The starting design was a 63-residue minibinder with four helices, modelled against a tetratricopeptide repeat protein from Actinomycetes. Every structure and binding effect described here was predicted by computer, and none was measured in an experiment.

Target sequence: MIQGQDCSFDSSGNDPGRPHGDVYDWFQRGSRLLKEGSPAAAAALLERAAEAEPESRSIREALARAQFNSRQYARAVDSFRLIVAANPTEDYAYFGLGLSLWRTGDMEAAQEPLAIAVAMRPDQRHYVSALNSVRATLRARRAS

Starting design: MTEKEELIERLAELMGPEMAAALVEGHEGLEPEEVKPMAPFMTPEEAETFRAIIAILSRERNQ

Predicted complex (target, then binder):
């Protein structure tokens, strides 16, 4: 009696090494759509890829950027939080988390992930500049 | 209106005036190569516009 596996493990249709895999096709096409300036379409494909391989950092990074560039900032926050939780040394994901929080308007919350990115890579001047921009905006809001 | 002023206004249309002003102010001392890593967090038009502004500011500092 065959039991205990769903259709995603059917050996007849899912060879992980074959060039035509649903997850690899979705990732490749989603990444191309993102480069070509179609981030909403990219996010749709990359969400499917992330469902198929939820532990893939590269898929989730592409998804987070696609969500960001299609103005799904709250979803991008969630995606970047998952990346940093699993990869606490990933300075780029802390930077992305901070920018995503900035785009939601939660600049108070954006400070900590940006500061972490700066602390990890103080040589990356765009990290420092982003943190300074958020802090300057917060100071300007409090002065009004 | 100067080319720089037009580009800043365009960036403000693309991402909102507060964020555009904050990004320009926070990065105005950088070179265009130093802001390239921002591009994955921008649409292609936002990235091109932002880098063009930074390039103008860089030329102004070097004169």
């Amino acid at each position: 009696m065959i039991q205990g596996q769903d259709c995603s493990f059917d050996s007849s249709g899912n060879d992980p090494g074959r060039p035509h895999g649903d997850v690899y096709d979705w990732f490749q096409r989603g990444s191309r759509l993102l480069k070509e300036g179609s981030p909403a379409a990219a996010a749709a494909l990359l969400e499917r890829a992330a469902e198929a391989e939820p532990e893939s950092r590269s898929i989730r990074e592409a998804l987070a950027r696609a969500q960001f560039n299609s103005r799904q900032y709250a979803r991008a926050v969630d995606s970047f939080r998952l990346i940093v939780a699993a990869n606490p040394t990933e300075d780029y994901a802390y930077f992305g988390l901070g920018l995503s929080l900035w785009r939601t308007g939660d600049m108070e919350a954006a400070q900590e992930p940006l500061a972490i990115a700066v602390a990890m890579r103080p040589d990356q001047r765009h990290y420092v500049s982003a943190l300074n921009s958020v802090r300057a905006t917060l100071r300007a809001r409090r002065a009004s | 209106m100067t080319e720089k002023e037009e580009l800043i206004e365009r960036l403000a249309e693309l991402m909102g005036p507060e964020m555009a002003a904050a990004l320009v102010e926070g990065h105005e001392g950088l070179e265009p190569e130093e802001v390239k890593p921002m591009a994955p967090f921008m649409t292609p038009e936002e990235a091109e516009t932002f880098r063009a502004i930074i390039a103008i500011l860089s030329r102004e500092r070097n004169q």

The binder's second helix lay along the target, with M19, A22 and L23 against target W102 and H27 beside target H126 and S129. From the third helix, E34 formed a salt bridge with target R125, while P37 and M38 leaned on target H126. The loop that followed set F41 into a largely hydrophobic pocket made by target F68, F80, Y92, F95, G96 and L99. On either side of F41, the backbone of P40 and M42 hydrogen-bonded to target N69.

The first mutant combined P37T and T43L, and computed binding went down sharply. Binder P37 had rested against target H126, and T43 had only grazed target N69. The model could not place the mutant with confidence, so there were no new contacts to inspect. Losing a rigid proline may have disturbed the approach to the F41 loop, but either substitution could have been responsible.

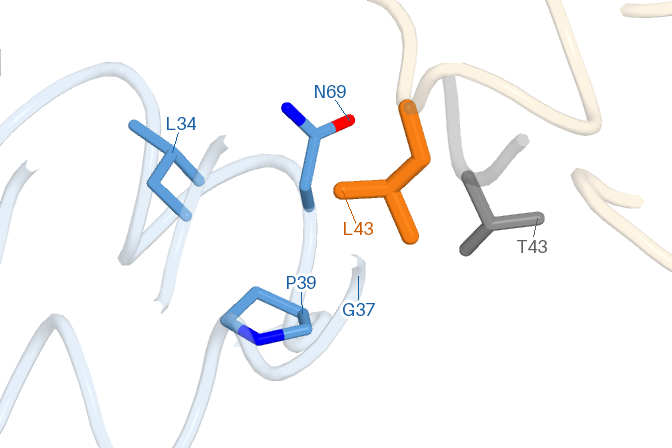
T43L is shown near target L34, G37, P39 and N69, with the old side chain in gray, the new one in orange and target residues in blue. Throughout, dashed lines are the polar contacts of just the one model drawn; only those that persist from model to model count as bonds in the text.

L23F with E34Y was predicted to weaken binding. The larger phenylalanine in the second helix kept leucine's contact with target W102 and also reached L99. Tyrosine at binder position 34, however, found no steady partner where glutamate had paired with target R125. The lost salt bridge plausibly outweighed the extra hydrophobic contact, and the starting design remained the parent.

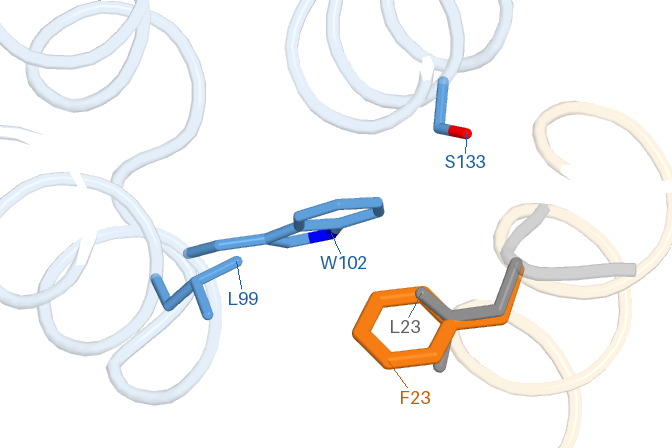
L23F is shown with target L99, W102 and S133.

E18L and G26A, both in the second helix, made a mutant that was far inferior by the score. Binder E18 had touched target T137 and formed a salt bridge with R141, whereas leucine merely brushed them. G26 had made a backbone hydrogen bond to target S129, and alanine sat against N132 and S133 instead. Binder A22 also lost its hold on target W102 and S133, suggesting that even an added methyl group might unseat this helix, though the lost charge could have mattered too.

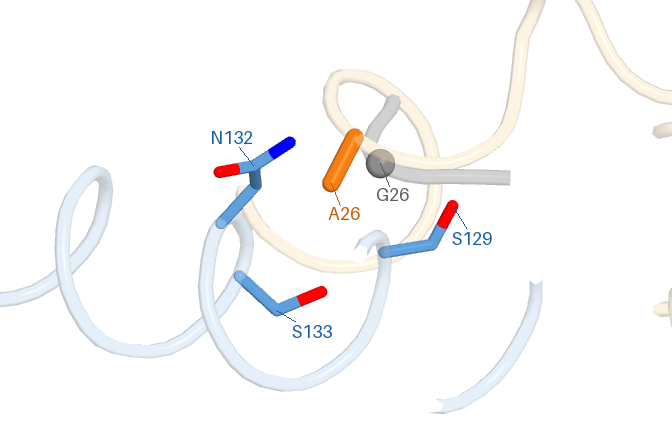
G26A is shown with target S129, N132 and S133.

With G29A and F41I, the design was much less likely to bind, by the model. No reliable bound arrangement emerged. Binder G29 had been a loop residue at the fringe of target R125, while F41 had filled the hydrophobic pocket. A shorter, branched isoleucine cannot reproduce a flat aromatic ring, which made F41I the more obvious suspect, although it was not tested alone.

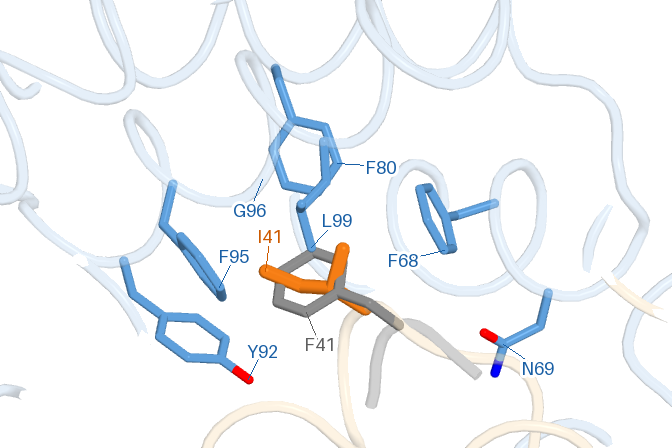
F41I is shown with target F68, N69, F80, Y92, F95, G96 and L99.

Computed binding went up with the single substitution G29D. Like the glycine, the aspartate made only glancing contact with target R125. Next to it, binder L30 gained a contact with target H126, while F41 lost one with Y92. A negative charge near an arginine may have helped, but the contacts offered no clear explanation. This mutant became the parent.

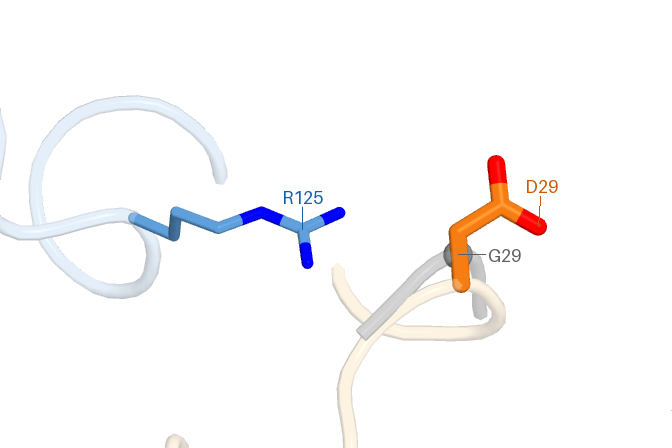
G29D is shown with target R125.

Adding M19F and E28S was predicted to strengthen binding. Phenylalanine lay against target W102 and R103, as methionine had, and its ring may have suited their flat indole and guanidinium groups. Neither glutamate nor serine at loop position 28 had a lasting target contact. Elsewhere, binder D29 now formed a salt bridge with target R125 and the M15 backbone bonded to target R103, while a few other contacts fell away. The gain could not be assigned to either substitution, and both were carried forward.

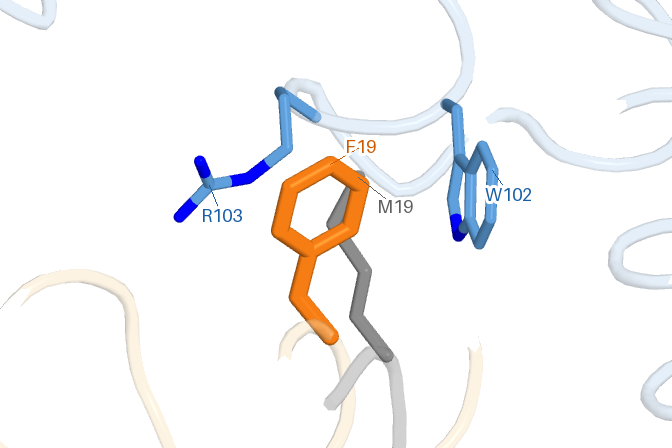
M19F is shown with target W102 and R103.

F19K sent computed binding steeply down. Lysine still reached target W102 and R103, but it put a positive charge beside the arginine, where repulsion was a likely cost. Binder E46 gained a salt bridge to that arginine, yet the backbone bonds from binder M15 to target R103 and from binder M42 to target N69 disappeared. The parent kept its phenylalanine.

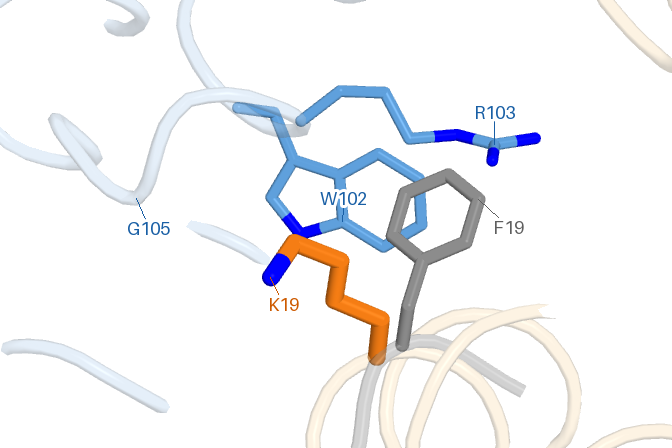
F19K is shown with target W102, R103 and G105.

The pair F19D and H27F was superior to the parent by the score. Aspartate gave up the contact with target W102 but formed a salt bridge with R103 and a hydrogen bond with Y73. Farther along the helix, phenylalanine kept histidine's contacts with target H126 and S129 and added W102 and A130. In effect, position 27 took over the tryptophan while position 19 answered the arginine's charge, a plausible benefit that neither substitution could claim alone. New hydrogen bonds linked binder M15, G26 and D29 to target R71, S133 and S129, respectively, although binder E18 lost its salt bridge. This mutant became the parent.

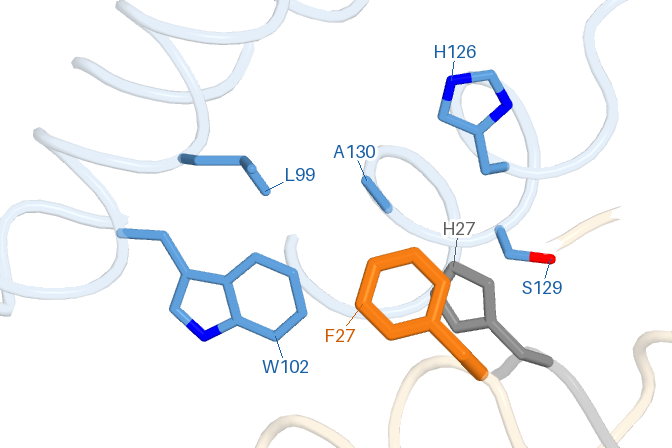
H27F is shown with target L99, W102, H126, S129 and A130.

D19E left the design less likely to bind, by the model. Glutamate has the same charge and just one more methylene, yet it only rested against target R103, without the salt bridge or the bond to Y73. Binder F27 also lost target W102, and the hydrogen bonds from binder G26 and D29 went. Negative charge alone was evidently not enough, and the shorter aspartate seemed to fit the spacing better.

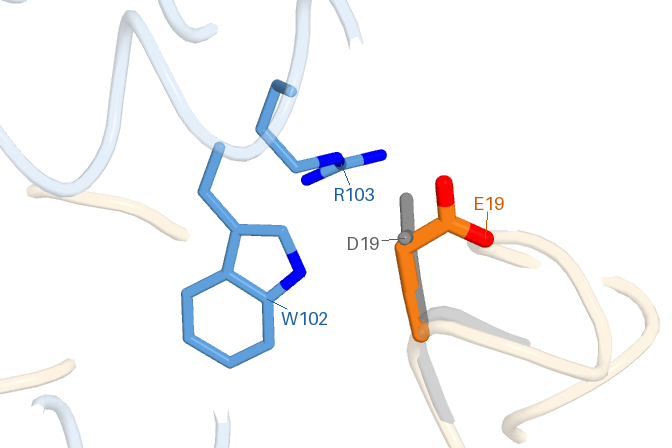
D19E is shown with target W102 and R103, with the old binder laid onto the new pose.

F41H together with P44L was predicted to weaken binding. Of the pocket residues that had surrounded phenylalanine, histidine touched only target F95 and L99. Binder P44, in the fourth helix, had skimmed target L34, K35 and G37, and leucine made no consistent contact. Binder E18 recovered its salt bridge with target R141, but the hydrogen bonds to target R71, Y73 and S133 were lost.

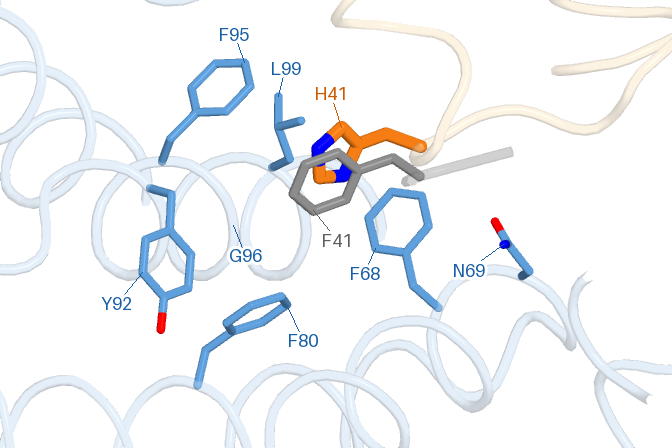
F41H, from the double mutant, is shown with target F68, N69, F80, Y92, F95, G96 and L99.

F41H on its own was far inferior to the parent by the score. Histidine again reached only target F95 and L99, the binder shifted, and the same hydrogen bonds broke. A smaller, more polar ring appeared to be a poor match for this oily pocket. The contacts did not explain why the drop had been milder with P44L present.

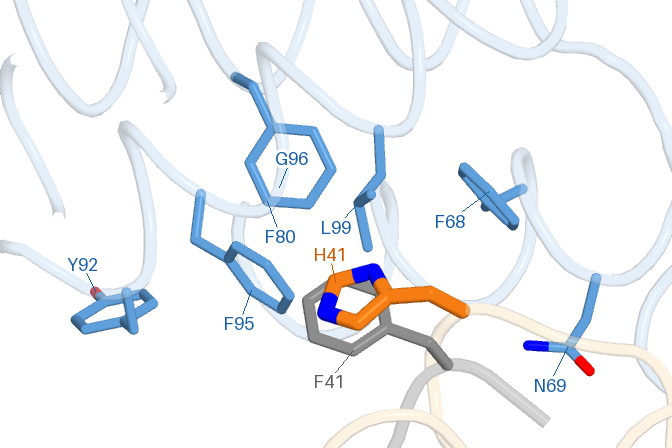
F41H, as a single substitution, is shown with target F68, N69, F80, Y92, F95, G96 and L99.

For F27L with P44K, computed binding went down a long way. Phenylalanine had spanned target W102, H126, S129 and A130, but leucine retained only S129. Lysine at binder position 44 found no stable partner, and neighboring T43 lost contact with target P39. The result suggested that position 27 needed the breadth of a ring, though replacing the proline may have contributed.

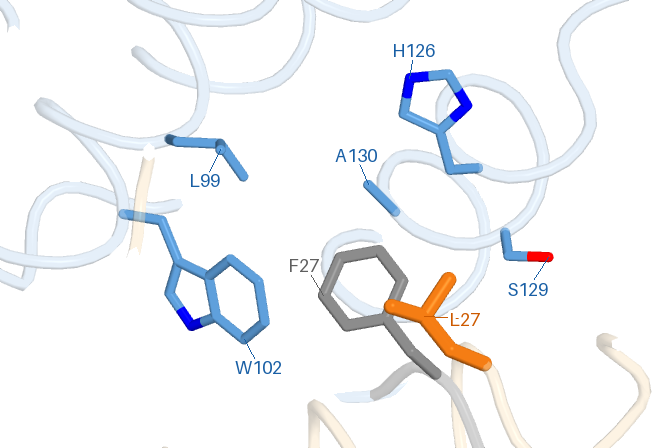
F27L is shown with target L99, W102, H126, S129 and A130.

L30Y left computed binding about the same. Leucine in this binder loop had nestled against target R125, H126 and S129. Tyrosine added hydrogen bonds to S129 and to the backbone of R125 and H126, but the binder's bonds to target R71, Y73 and S133 disappeared. Local gains seemed to be offset by losses elsewhere, and the parent kept L30.

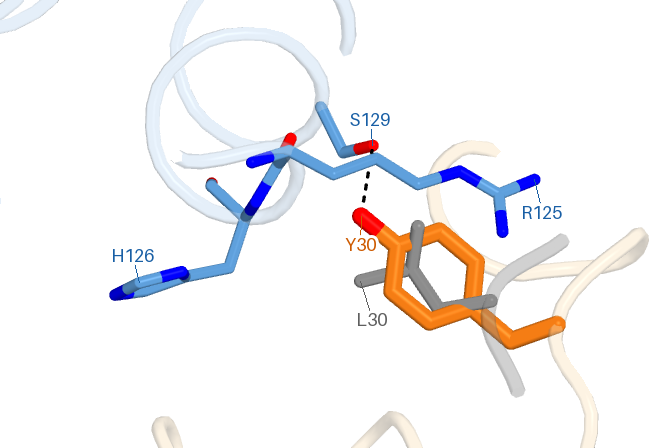
L30Y is shown with target R125, H126 and S129.

A mutant carrying G26L and L30V was much less likely to bind, by the model. Leucine at position 26 kept the backbone bond to target S133, added one to S129 and pressed against W102, A130 and S133. Meanwhile, binder F27 lost target W102 and S129, and the smaller valine at position 30 also lost S129. The new leucine may have crowded F27 out of place. As with G26A, a side chain here accompanied a large drop, but neither was tested alone.

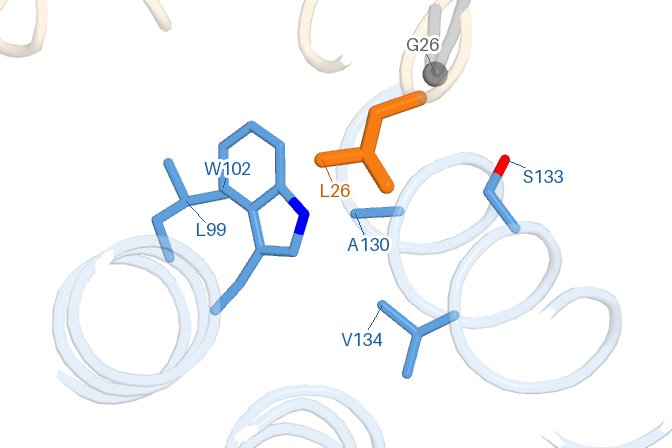
G26L is shown with target L99, W102, A130, S133 and V134.

A22I with E34K was predicted to weaken binding severely. The model gave no trustworthy placement for this mutant. Binder A22 had only lightly touched target W102 and R103, and a beta-branched isoleucine may have fitted awkwardly in the helix. Lysine at position 34 reversed the charge facing target R125, probably replacing attraction with repulsion.

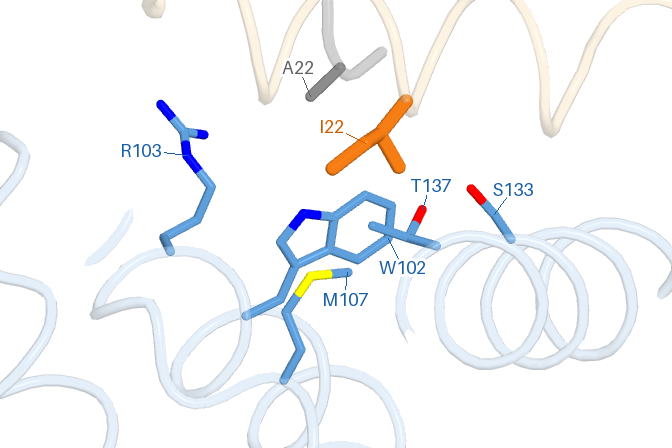
A22I is shown with target W102, R103, M107, S133 and T137.

At the same positions, A22L and E34D came out roughly level with the parent by the score. Leucine made fuller contact with target W102 and R103, and aspartate preserved the salt bridge to R125. Binder F27 picked up target F95 as M38 lost it, and binder L30 lost target S129. Added bulk at position 22 was therefore tolerable, at least as leucine and with an acid at position 34. The parent was retained.

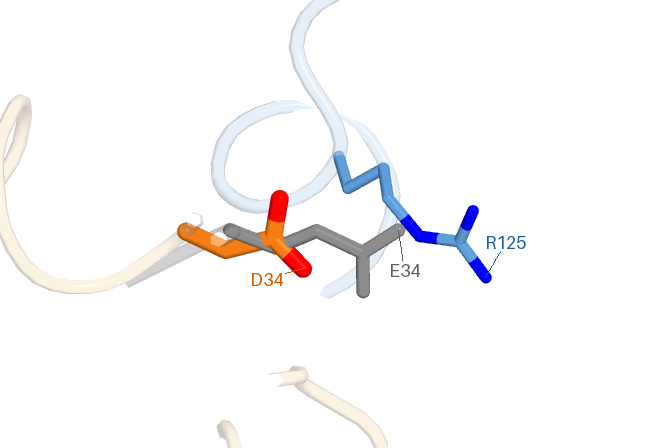
E34D is shown with target R125.

The best design overall was the one reached with F19D and H27F. Relative to the start it carried M19D, H27F, E28S and G29D, its computed binding was far higher, and its interface was predicted with confidence.

Final design: MTEKEELIERLAELMGPEDAAALVEGFSDLEPEEVKPMAPFMTPEEAETFRAIIAILSRERNQ

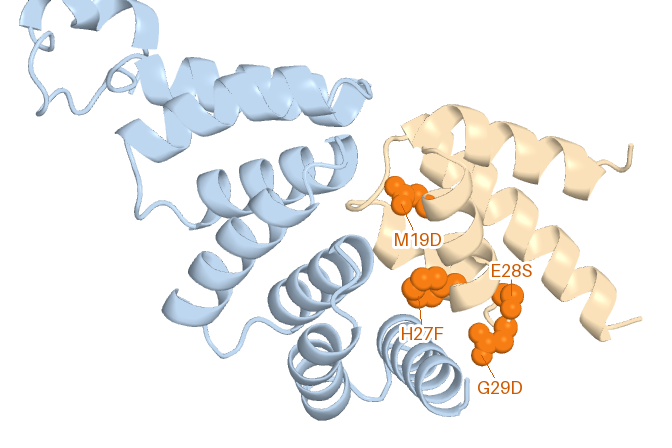
The final complex is shown with the target in pale blue, the binder in pale orange and the side chains that differ from the start as orange spheres.

Against this target, the predictions favored two phenylalanine anchors on the binder. F41 filled the pocket around target F68, F80, Y92, F95 and L99, supported by backbone bonds from P40 and M42 to target N69, while F27 stretched between target W102 and H126. They also favored acidic side chains near the target's arginines: aspartate rather than glutamate at position 19 beside R103 and Y73, aspartate at position 29 near R125 and S129, and either acid at position 34 opposite R125. Position 30 accepted leucine or tyrosine, and P37 and M38 completed the contact with target H126.

The clearest things to avoid, by the model, were lysine at position 19 and histidine at position 41. Evidence from paired substitutions also argued against removing the acid at position 34, putting an aliphatic side chain at 27 or 41, or giving G26 a side chain. Extra contacts at one position were no guarantee of better computed binding when they came with losses across the rest of the interface.